Interviewer: A tryptophan, set in a strand between a leucine and an aspartate, is the most distinctive residue at this site on a clan AA aspartic protease from a Poribacteria bacterium. The target sequence is: MVRGVVIDHSPYVEVEVFGNRSQTVVTALLDTGFSADLCLPIEIGIALGLELWDVVETELADGTLNLEPSYSAHINWNGELRMVDVILTYSDEALVGTGLLEGKSVNIDFRTGEVMIE

The starting design, a helical minibinder of 64 residues, is: RSQAEKALEILESRGASPEVIKRLMAFFLGVTFGLSDEEIKEILKEYDIEELKERFLRYLEEAQ

Predicted starting complex, target first:
Amino acid sequence: MVRGVVIDHSPYVEVEVFGNRSQTVVTALLDTGFSADLCLPIEIGIALGLELWDVVETELADGTLNLEPSYSAHINWNGELRMVDVILTYSDEALVGTGLLEGKSVNIDFRTGEVMIE
Amino acid sequence: RSQAEKALEILESRGASPEVIKRLMAFFLGVTFGLSDEEIKEILKEYDIEELKERFLRYLEEAQ
């Protein structure tokens, strides 16, 4: 079970991310509008020493296609190491996308501030 | 050819946005030279894409 918390009206989880150079824990927004695995600030990706994996297409809200470099990392996801695709961004906020939520149940309780993924 | 040069060629030939291309170049410079967060943000904010590309390719050539 992955646990998180609602902060300032938004659901967050902590994700332990392993790169080639180092590892860190990020606080990531659960973003069901993000259709991939993980999005990180570019500075974190550099510090981790991530490896470029592929160039992928993403579909923007207006239906246009966008190209993004995709990097490879490992995360500790519910006690298991898992290889994930990473998109790097200018934003300071990390995102967890539906790629990591596939096959899982997500409960976000805005009354208690509890987030649970299982 | 380096992985960085291959990725740049793919992104440019397939019409990736200038912002995506700048992020790729900033990433590889940052990893290669151990740049600080502030240096990375300066590159992304202050450099136009053509100046950054010349610097990027020059550093890759010198690192070989």

How does it sit?

Designer: Its first helix lies by the target's Leu52, Val55 and Leu67, close to that tryptophan, Trp53. Its second covers the target's Ile42, Ile46, Tyr71 and Leu88, and its third reaches Glu43 and Tyr90. All structures and outcomes here are computed, and no experiment backs them.

Interviewer: The binder's Phe27, in the second helix, rests on the target's Ile46, Leu50, Tyr71 and Leu88. Should Phe27→Ala go into affinity maturation?

Designer: It is optional; predicted binding seems unaffected, so the start remains the running best. Alanine touches the target's Ile42 and Tyr71, while the binder's Leu24 and Val31 pick up contacts that may offset the missing ring.

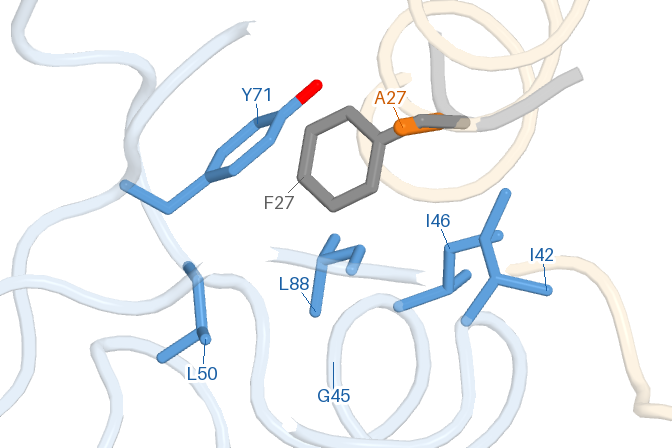
Phe27→Ala near the target's Ile46, Tyr71 and Leu88, with the old side chain gray, the new one orange and target residues blue. These views use one predicted model apiece and draw its polar contacts as dashes; the discussion ignores those that don't recur across predictions.

Interviewer: The binder's Ala4, in the first helix, has no lasting target contact. Would one expect Ala4→Pro to bind less well than the running best?

Designer: No, comparable binding is predicted, and we keep alanine. Proline only grazes the target's Leu52. It usually disrupts helices, but is probably tolerated this near the start of one.

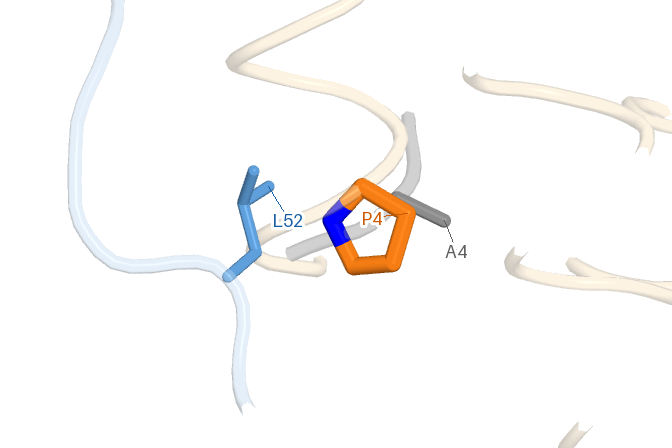
Ala4→Pro beside the target's Leu52.

Interviewer: The binder's loop residues Ser2 and Gly34 make no steady contact, and Ile40, in the third helix, meets the target's Ile46. Is Ser2→Ile + Gly34→Glu + Ile40→Val a gain-of-affinity combination?

Designer: Yes, predicted affinity improves greatly, and this becomes the running best. Ile2 lies along the target's Leu52, Trp53 and Asp54, with a backbone-to-backbone hydrogen bond to Trp53. The binder's Arg1 now touches that tryptophan and forms a salt bridge with the target's Glu51. Glu34 brushes the target's Arg21, and Val40 keeps the Ile46 contact. Isoleucine favors extended backbones, so it may help fasten the binder's tip to the strand, though no replacement can be credited alone.

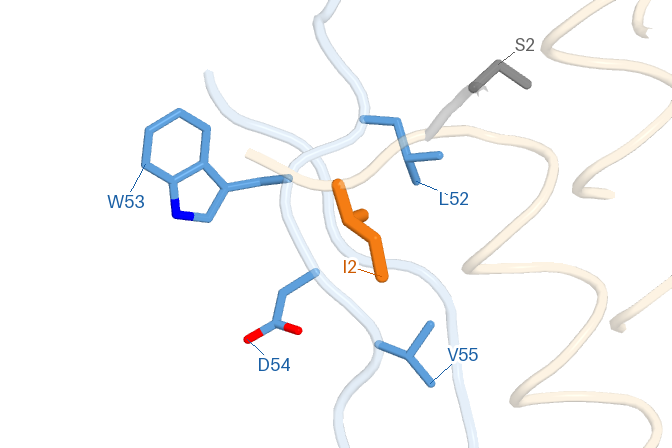
Ser2→Ile along the target's Leu52 to Val55, with the old binder laid onto the new pose.

Interviewer: In this design the binder's Phe27 covers the target's Gly45, Ile46, Leu50, Tyr71 and Leu88. What does Phe27→Ala do to binding here?

Designer: Nothing notable; modelled binding holds steady, and phenylalanine stays. Alanine again reaches just the target's Ile42 and Tyr71. Despite its broad footprint, the ring appears dispensable in this setting.

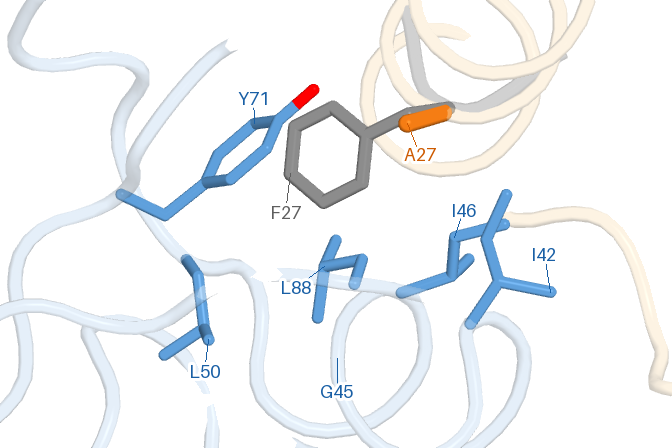
Phe27→Ala among the target's Ile42, Ile46, Leu50, Tyr71 and Leu88.

Interviewer: The binder's Ala7, in the first helix, lightly touches the target's Leu52 and Val55. Should Ala7→Lys go into affinity maturation?

Designer: No; it seems to undermine predicted binding severely, and is dropped. The mutant finds no reliable docking position. A long, charged side chain may fit poorly where the helix approaches these hydrophobic residues.

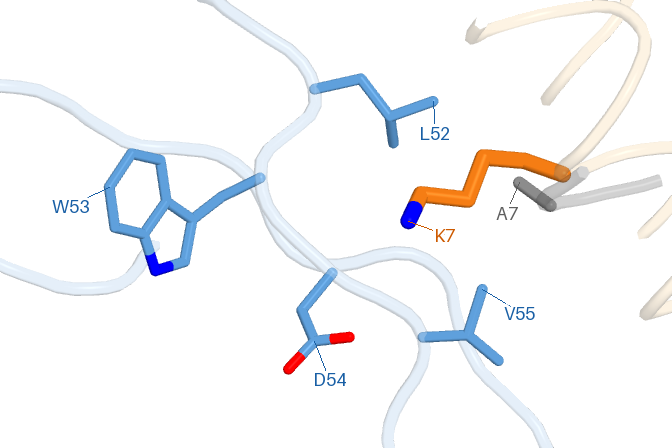
Ala7→Lys facing the target's Leu52 to Val55.

Interviewer: The binder's Ile2 holds the Trp53 strand, and Glu34 brushes the target's Arg21. Val31, in the second helix, touches the target's Ile46 and hydrogen-bonds to Arg21 through its backbone. Is Ile2→Tyr + Val31→Met + Glu34→Asp predicted to bind less well than the running best?

Designer: Yes, much weaker binding is predicted, so none is kept. Met31 adds contact with the target's Arg21 and Gly49, and Asp34 forms a salt bridge with Arg21. But Tyr2 lets go of the strand, and the binder's Arg1 leaves the tryptophan. Losing that attachment plausibly outweighs the gains, although the replacements are not separated.

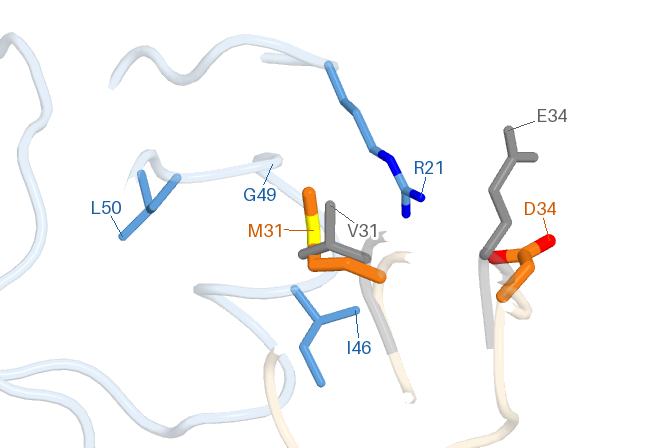
Val31→Met + Glu34→Asp near the target's Arg21, Ile46 and Gly49.

Interviewer: In the binder's second helix, Arg23 lies against the target's Ile42, Leu88, Thr89 and Tyr90, pairing with Glu68 and hydrogen-bonding to Leu88's backbone. Ala26 skims the target's Ile42 and Ile46, and Val31 meets Arg21 and Ile46. Does Arg23→Leu + Ala26→Phe + Val31→Gln gain affinity?

Designer: No, it sharply reduces predicted affinity and is discarded. With no dependable complex, I can only infer why: leucine cannot make arginine's polar bonds, and phenylalanine may crowd the target's helix. Glutamine could contribute too.

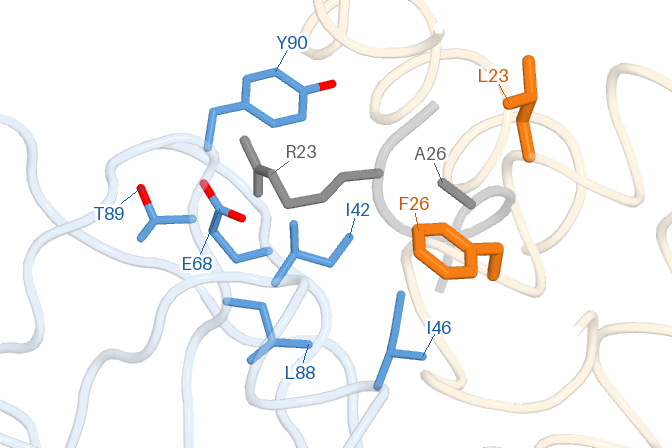
Arg23→Leu + Ala26→Phe near the target's Ile42, Ile46 and Glu68, with the mutant laid onto the earlier design's pose.

Interviewer: At the binder's tip, Arg1 pairs with the target's Glu51 and leans on Trp53. What does Arg1→Ser do to binding?

Designer: It strengthens predicted binding, giving a new running best. Serine hydrogen-bonds to the target's Glu51 and touches both it and Trp53. The salt bridge is apparently expendable; a short polar side chain may settle here with less flexibility to give up.

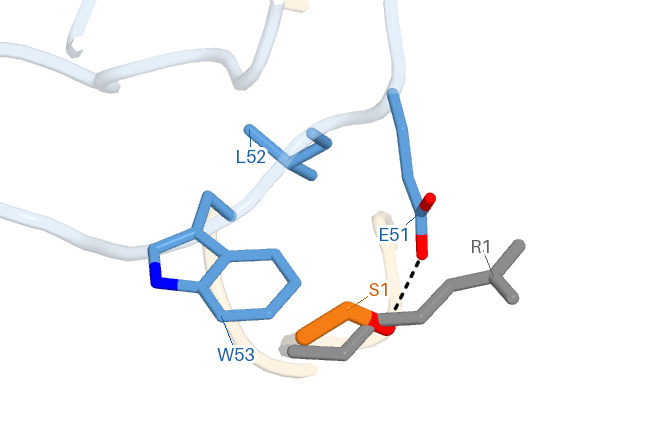
Arg1→Ser beside the target's Glu51 and Trp53.

Interviewer: The binder's Val31 now touches the target's Ile46 and Gly49, and still has its backbone bond to Arg21. Should Val31→Thr go into affinity maturation?

Designer: It is optional; computed binding seems unaffected, and valine stays. Threonine retains only the contact with the target's Ile46. Its similar branched shape may suffice, which suggests the Arg21 bond contributes little.

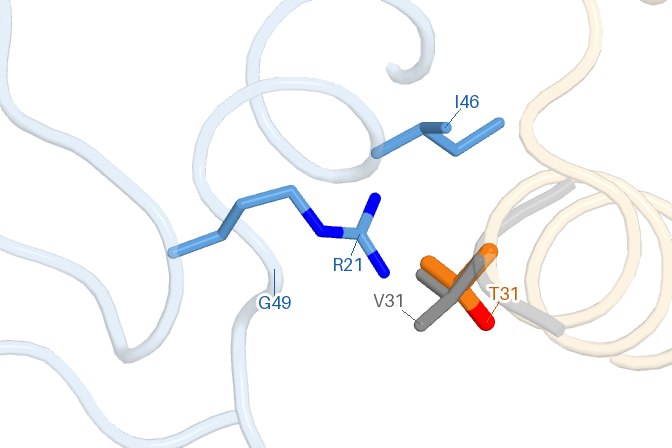
Val31→Thr near the target's Arg21, Ile46 and Gly49.

Interviewer: The binder's Ser1 meets the target's Glu51 and Trp53, Ala4 grazes Leu52, and Phe27 fills the patch around Ile46 and Tyr71. Would one expect Ser1→Phe + Ala4→Met + Phe27→Tyr to bind less well?

Designer: Yes, far weaker binding is predicted, and the running best stands. Phe1 reaches the target's Ser72 but lacks the Glu51 hydrogen bond, and Met4 still only grazes Leu52. Tyr27 gains hydrogen bonds to the target's backbone at Gly45 and Leu50. Meanwhile the binder's Ile2 loses its packing against Trp53, and Leu11 leaves the target's Pro69. Added bulk may shift the binder, but I cannot single out a cause.

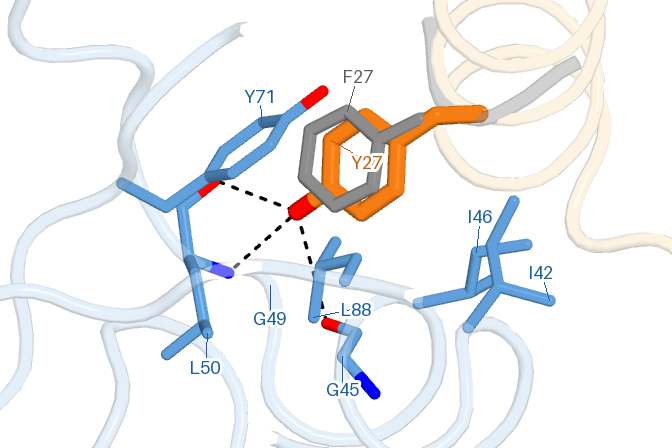
Phe27→Tyr among the target's Gly45, Ile46, Leu50 and Tyr71.

Interviewer: With serine at the tip, the binder's Ala7 still just brushes the target's Leu52 and Val55. Is Ala7→Lys a gain-of-affinity replacement in this setting?

Designer: No, predicted affinity falls steeply, so alanine remains. This time lysine is placed against the target's Leu52 and forms a salt bridge with Asp54. Yet the binder's Ser1 loses its Glu51 hydrogen bond and Trp53 contact, and Ile2 leaves Leu52. The longer side chain seems to pry the tip away.

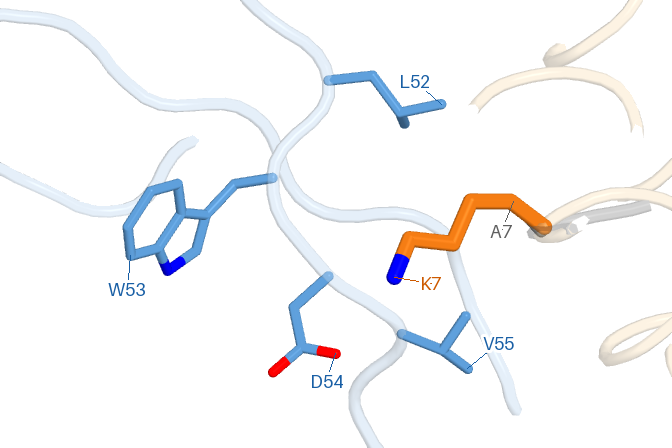
Ala7→Lys beside the target's Leu52 and Asp54.

Interviewer: Starting from that same lightly touching alanine, what does Ala7→Tyr do to binding?

Designer: It greatly weakens modelled binding and is set aside. Tyrosine contacts the target's Leu52, Asp54 and Val55 and hydrogen-bonds to Trp53's backbone, but the binder's Ser1 and Ile2 lose the same contacts as with lysine. Since charged and aromatic side chains fail alike, size is the likely problem.

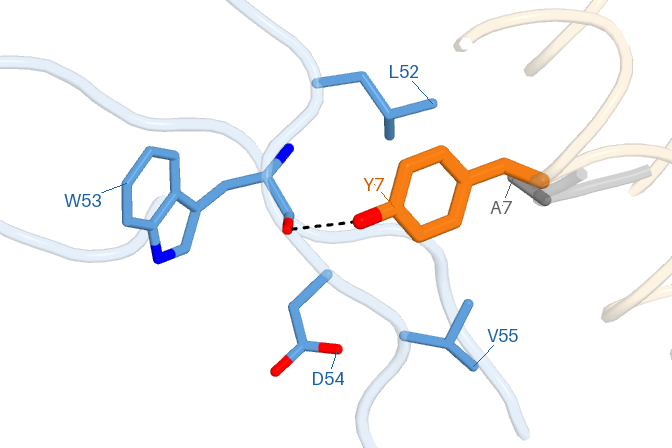
Ala7→Tyr against the target's Leu52 to Val55.

Interviewer: The binder's Leu11, in the first helix, rests on the target's Val55, Leu67 and Pro69. Arg23 bonds to the target's Glu68 and Leu88, and the loop residue Leu35 skims Ile46. Should Leu11→Gln + Arg23→Glu + Leu35→Ile go into affinity maturation?

Designer: No; the set seems to undermine predicted binding badly, leaving no trustworthy arrangement. Glutamate would face the target's Glu68 with a like charge, and glutamine would put a polar group on a hydrophobic surface. Either could hurt, and isoleucine's part is unknown.

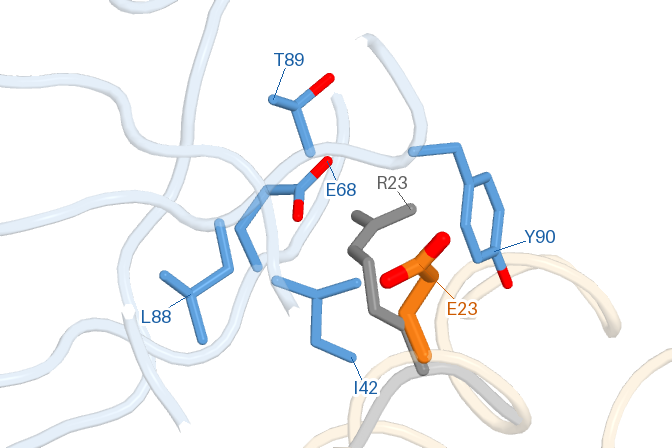
Arg23→Glu near the target's Glu68 and Leu88, with the mutant laid onto the earlier design's pose.

Interviewer: The binder's Ser1 hydrogen-bonds to the target's Glu51 and touches Trp53. Is Ser1→Trp predicted to bind less well than the running best?

Designer: Yes, weaker binding is predicted, and serine stays. Tryptophan keeps those interactions and even adds a backbone hydrogen bond with the target's Trp53, so the contacts do not explain the decline. It does fit a preference for something small here.

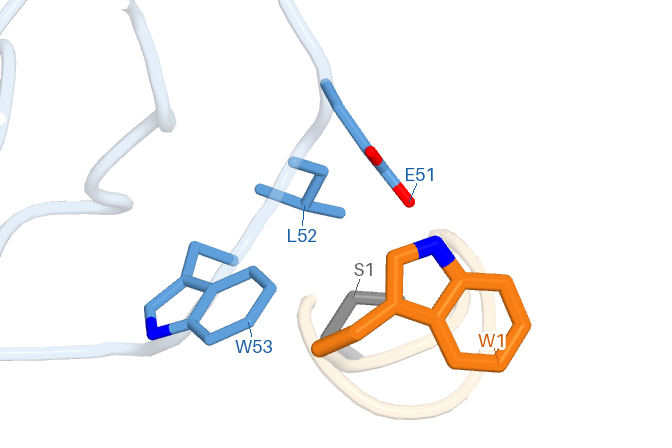
Ser1→Trp beside the target's Glu51 and Trp53.

Interviewer: The binder's Ala16, in a loop, brushes the target's Leu67. Val20, in the second helix, touches the target's Glu68, which also pairs with Arg23. Does Ala16→Thr + Val20→Ala + Arg23→Glu gain affinity?

Designer: No, computed affinity drops heavily, and none is retained. The mutant has no credible bound position. Repulsion from the target's Glu68 is again a suspect, though glutamate once more arrives with other changes.

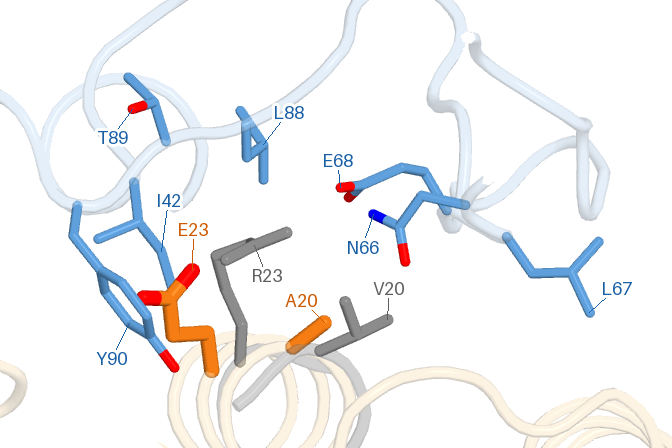
Val20→Ala + Arg23→Glu near the target's Glu68, with the mutant laid onto the earlier design's pose.

Interviewer: Besides its polar bonds, the binder's Arg23 lies against the target's Ile42, Thr89 and Tyr90. What does Arg23→Phe do by itself?

Designer: It weakens predicted binding drastically, so arginine stays. No convincing complex forms. A rigid ring probably fits badly here, and offers nothing to the target's Glu68 carboxylate or Leu88 backbone.

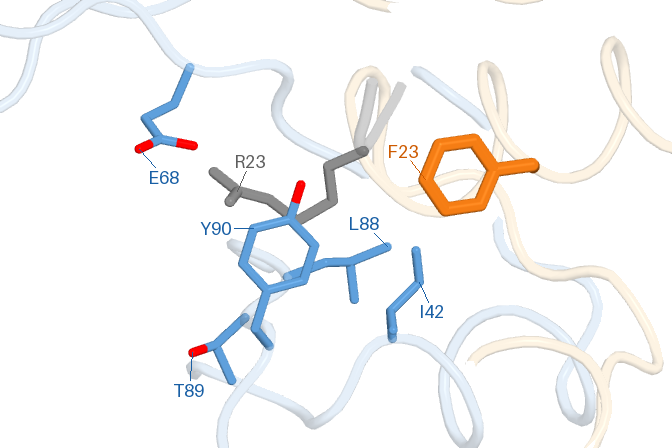
Arg23→Phe near the target's Ile42, Glu68 and Tyr90, with the mutant laid onto the earlier design's pose.

Interviewer: The binder's Glu19, in the second helix, touches the target's Tyr90 and hydrogen-bonds to it through side chain and backbone. The binder's Glu42 and Tyr59, in the third and fourth helices, make no steady contact. Should Glu19→Ser + Glu42→Arg + Tyr59→Glu go into affinity maturation?

Designer: Yes; the set seems to boost predicted binding and becomes the running best. Ser19 keeps the backbone bond and packing with the target's Tyr90, while Arg42 and Glu59 stay off the interface. The binder's Val20, Arg23 and Phe27 gain contact with the target's Pro69, Leu88 and Ile42 respectively, though Arg23 leaves Thr89. The second helix may seat better, but which replacement helps is unresolved.

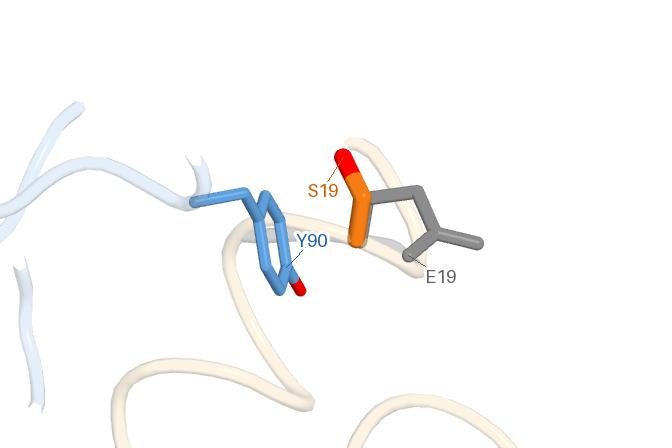
Glu19→Ser beside the target's Tyr90.

Interviewer: The binder's Ser1 bonds to the target's Glu51, Val20 rests on Glu68 and Pro69, and Arg23 bonds to Glu68 and Leu88. Would one expect Ser1→Ala + Val20→Thr + Arg23→Ala to bind less well?

Designer: No, comparable binding is predicted, and the running best is unchanged. Ala1 still touches the target's Glu51 and Trp53, Thr20 skims Leu67 through Pro69, and Ala23 meets only Tyr90. Arginine's bonds are therefore dispensable in this combination. The earlier losses at that position may owe more to ill-fitting newcomers than to arginine's absence.

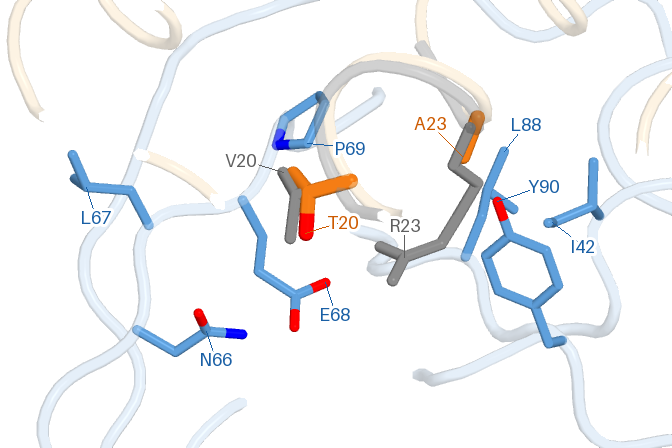
Val20→Thr + Arg23→Ala near the target's Glu68, Pro69 and Tyr90.

Interviewer: The binder's Phe27 now spans the target's Ile42, Gly45, Ile46, Leu50, Tyr71 and Leu88. Is Phe27→Leu a gain-of-affinity replacement?

Designer: No, it greatly reduces predicted affinity, yielding no reliable placement, and phenylalanine stays. Alanine is tolerated in earlier designs, so lost bulk alone is a poor explanation. Leucine's branching may fit awkwardly, or this design may depend more on the ring.

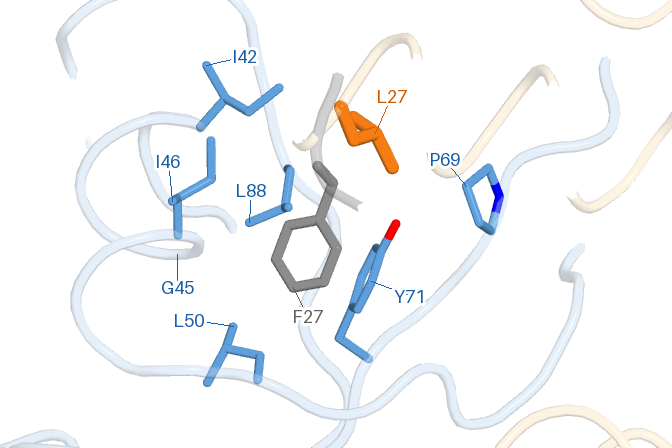
Phe27→Leu among the target's Ile42, Ile46, Tyr71 and Leu88.

Interviewer: Which design is best overall?

Designer: The one carrying Arg1→Ser + Ser2→Ile + Glu19→Ser + Gly34→Glu + Ile40→Val + Glu42→Arg + Tyr59→Glu. Its interface is confidently modelled, and its predicted binding is far better than the start's. Its sequence is: SIQAEKALEILESRGASPSVIKRLMAFFLGVTFELSDEEVKRILKEYDIEELKERFLRELEEAQ

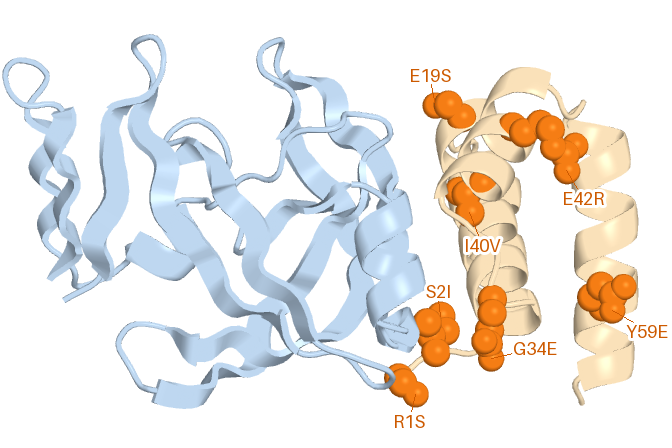
The whole final complex, with the target pale blue, the binder pale orange and side chains that differ from the start as orange spheres.

Interviewer: What does this target want from a binder?

Designer: The predictions favor a tip lying along the target's strand from Glu51 to Asp54, with a small residue at binder position 1, isoleucine at 2 and a backbone bond to Trp53. Alanine at 7 appears to leave room for that fit. The binder's Leu11, Val20 and Leu24 supply hydrophobic cover from the target's Leu52 and Val55 to Pro69, and Val31 and Val40 cover Ile46, though these are less well tested. Ser19 meets the target's Tyr90. Arginine at binder position 23 and phenylalanine at 27 suit their surroundings, with alanine tolerated at each in some settings.

The predictions disfavor bulk at binder positions 1 and 7, phenylalanine at 23 and leucine at 27, and probably tyrosine at 2 and an acid facing the target's Glu68. Extra salt bridges and hydrogen bonds do not appear to compensate for loosening the hold on the tryptophan's strand.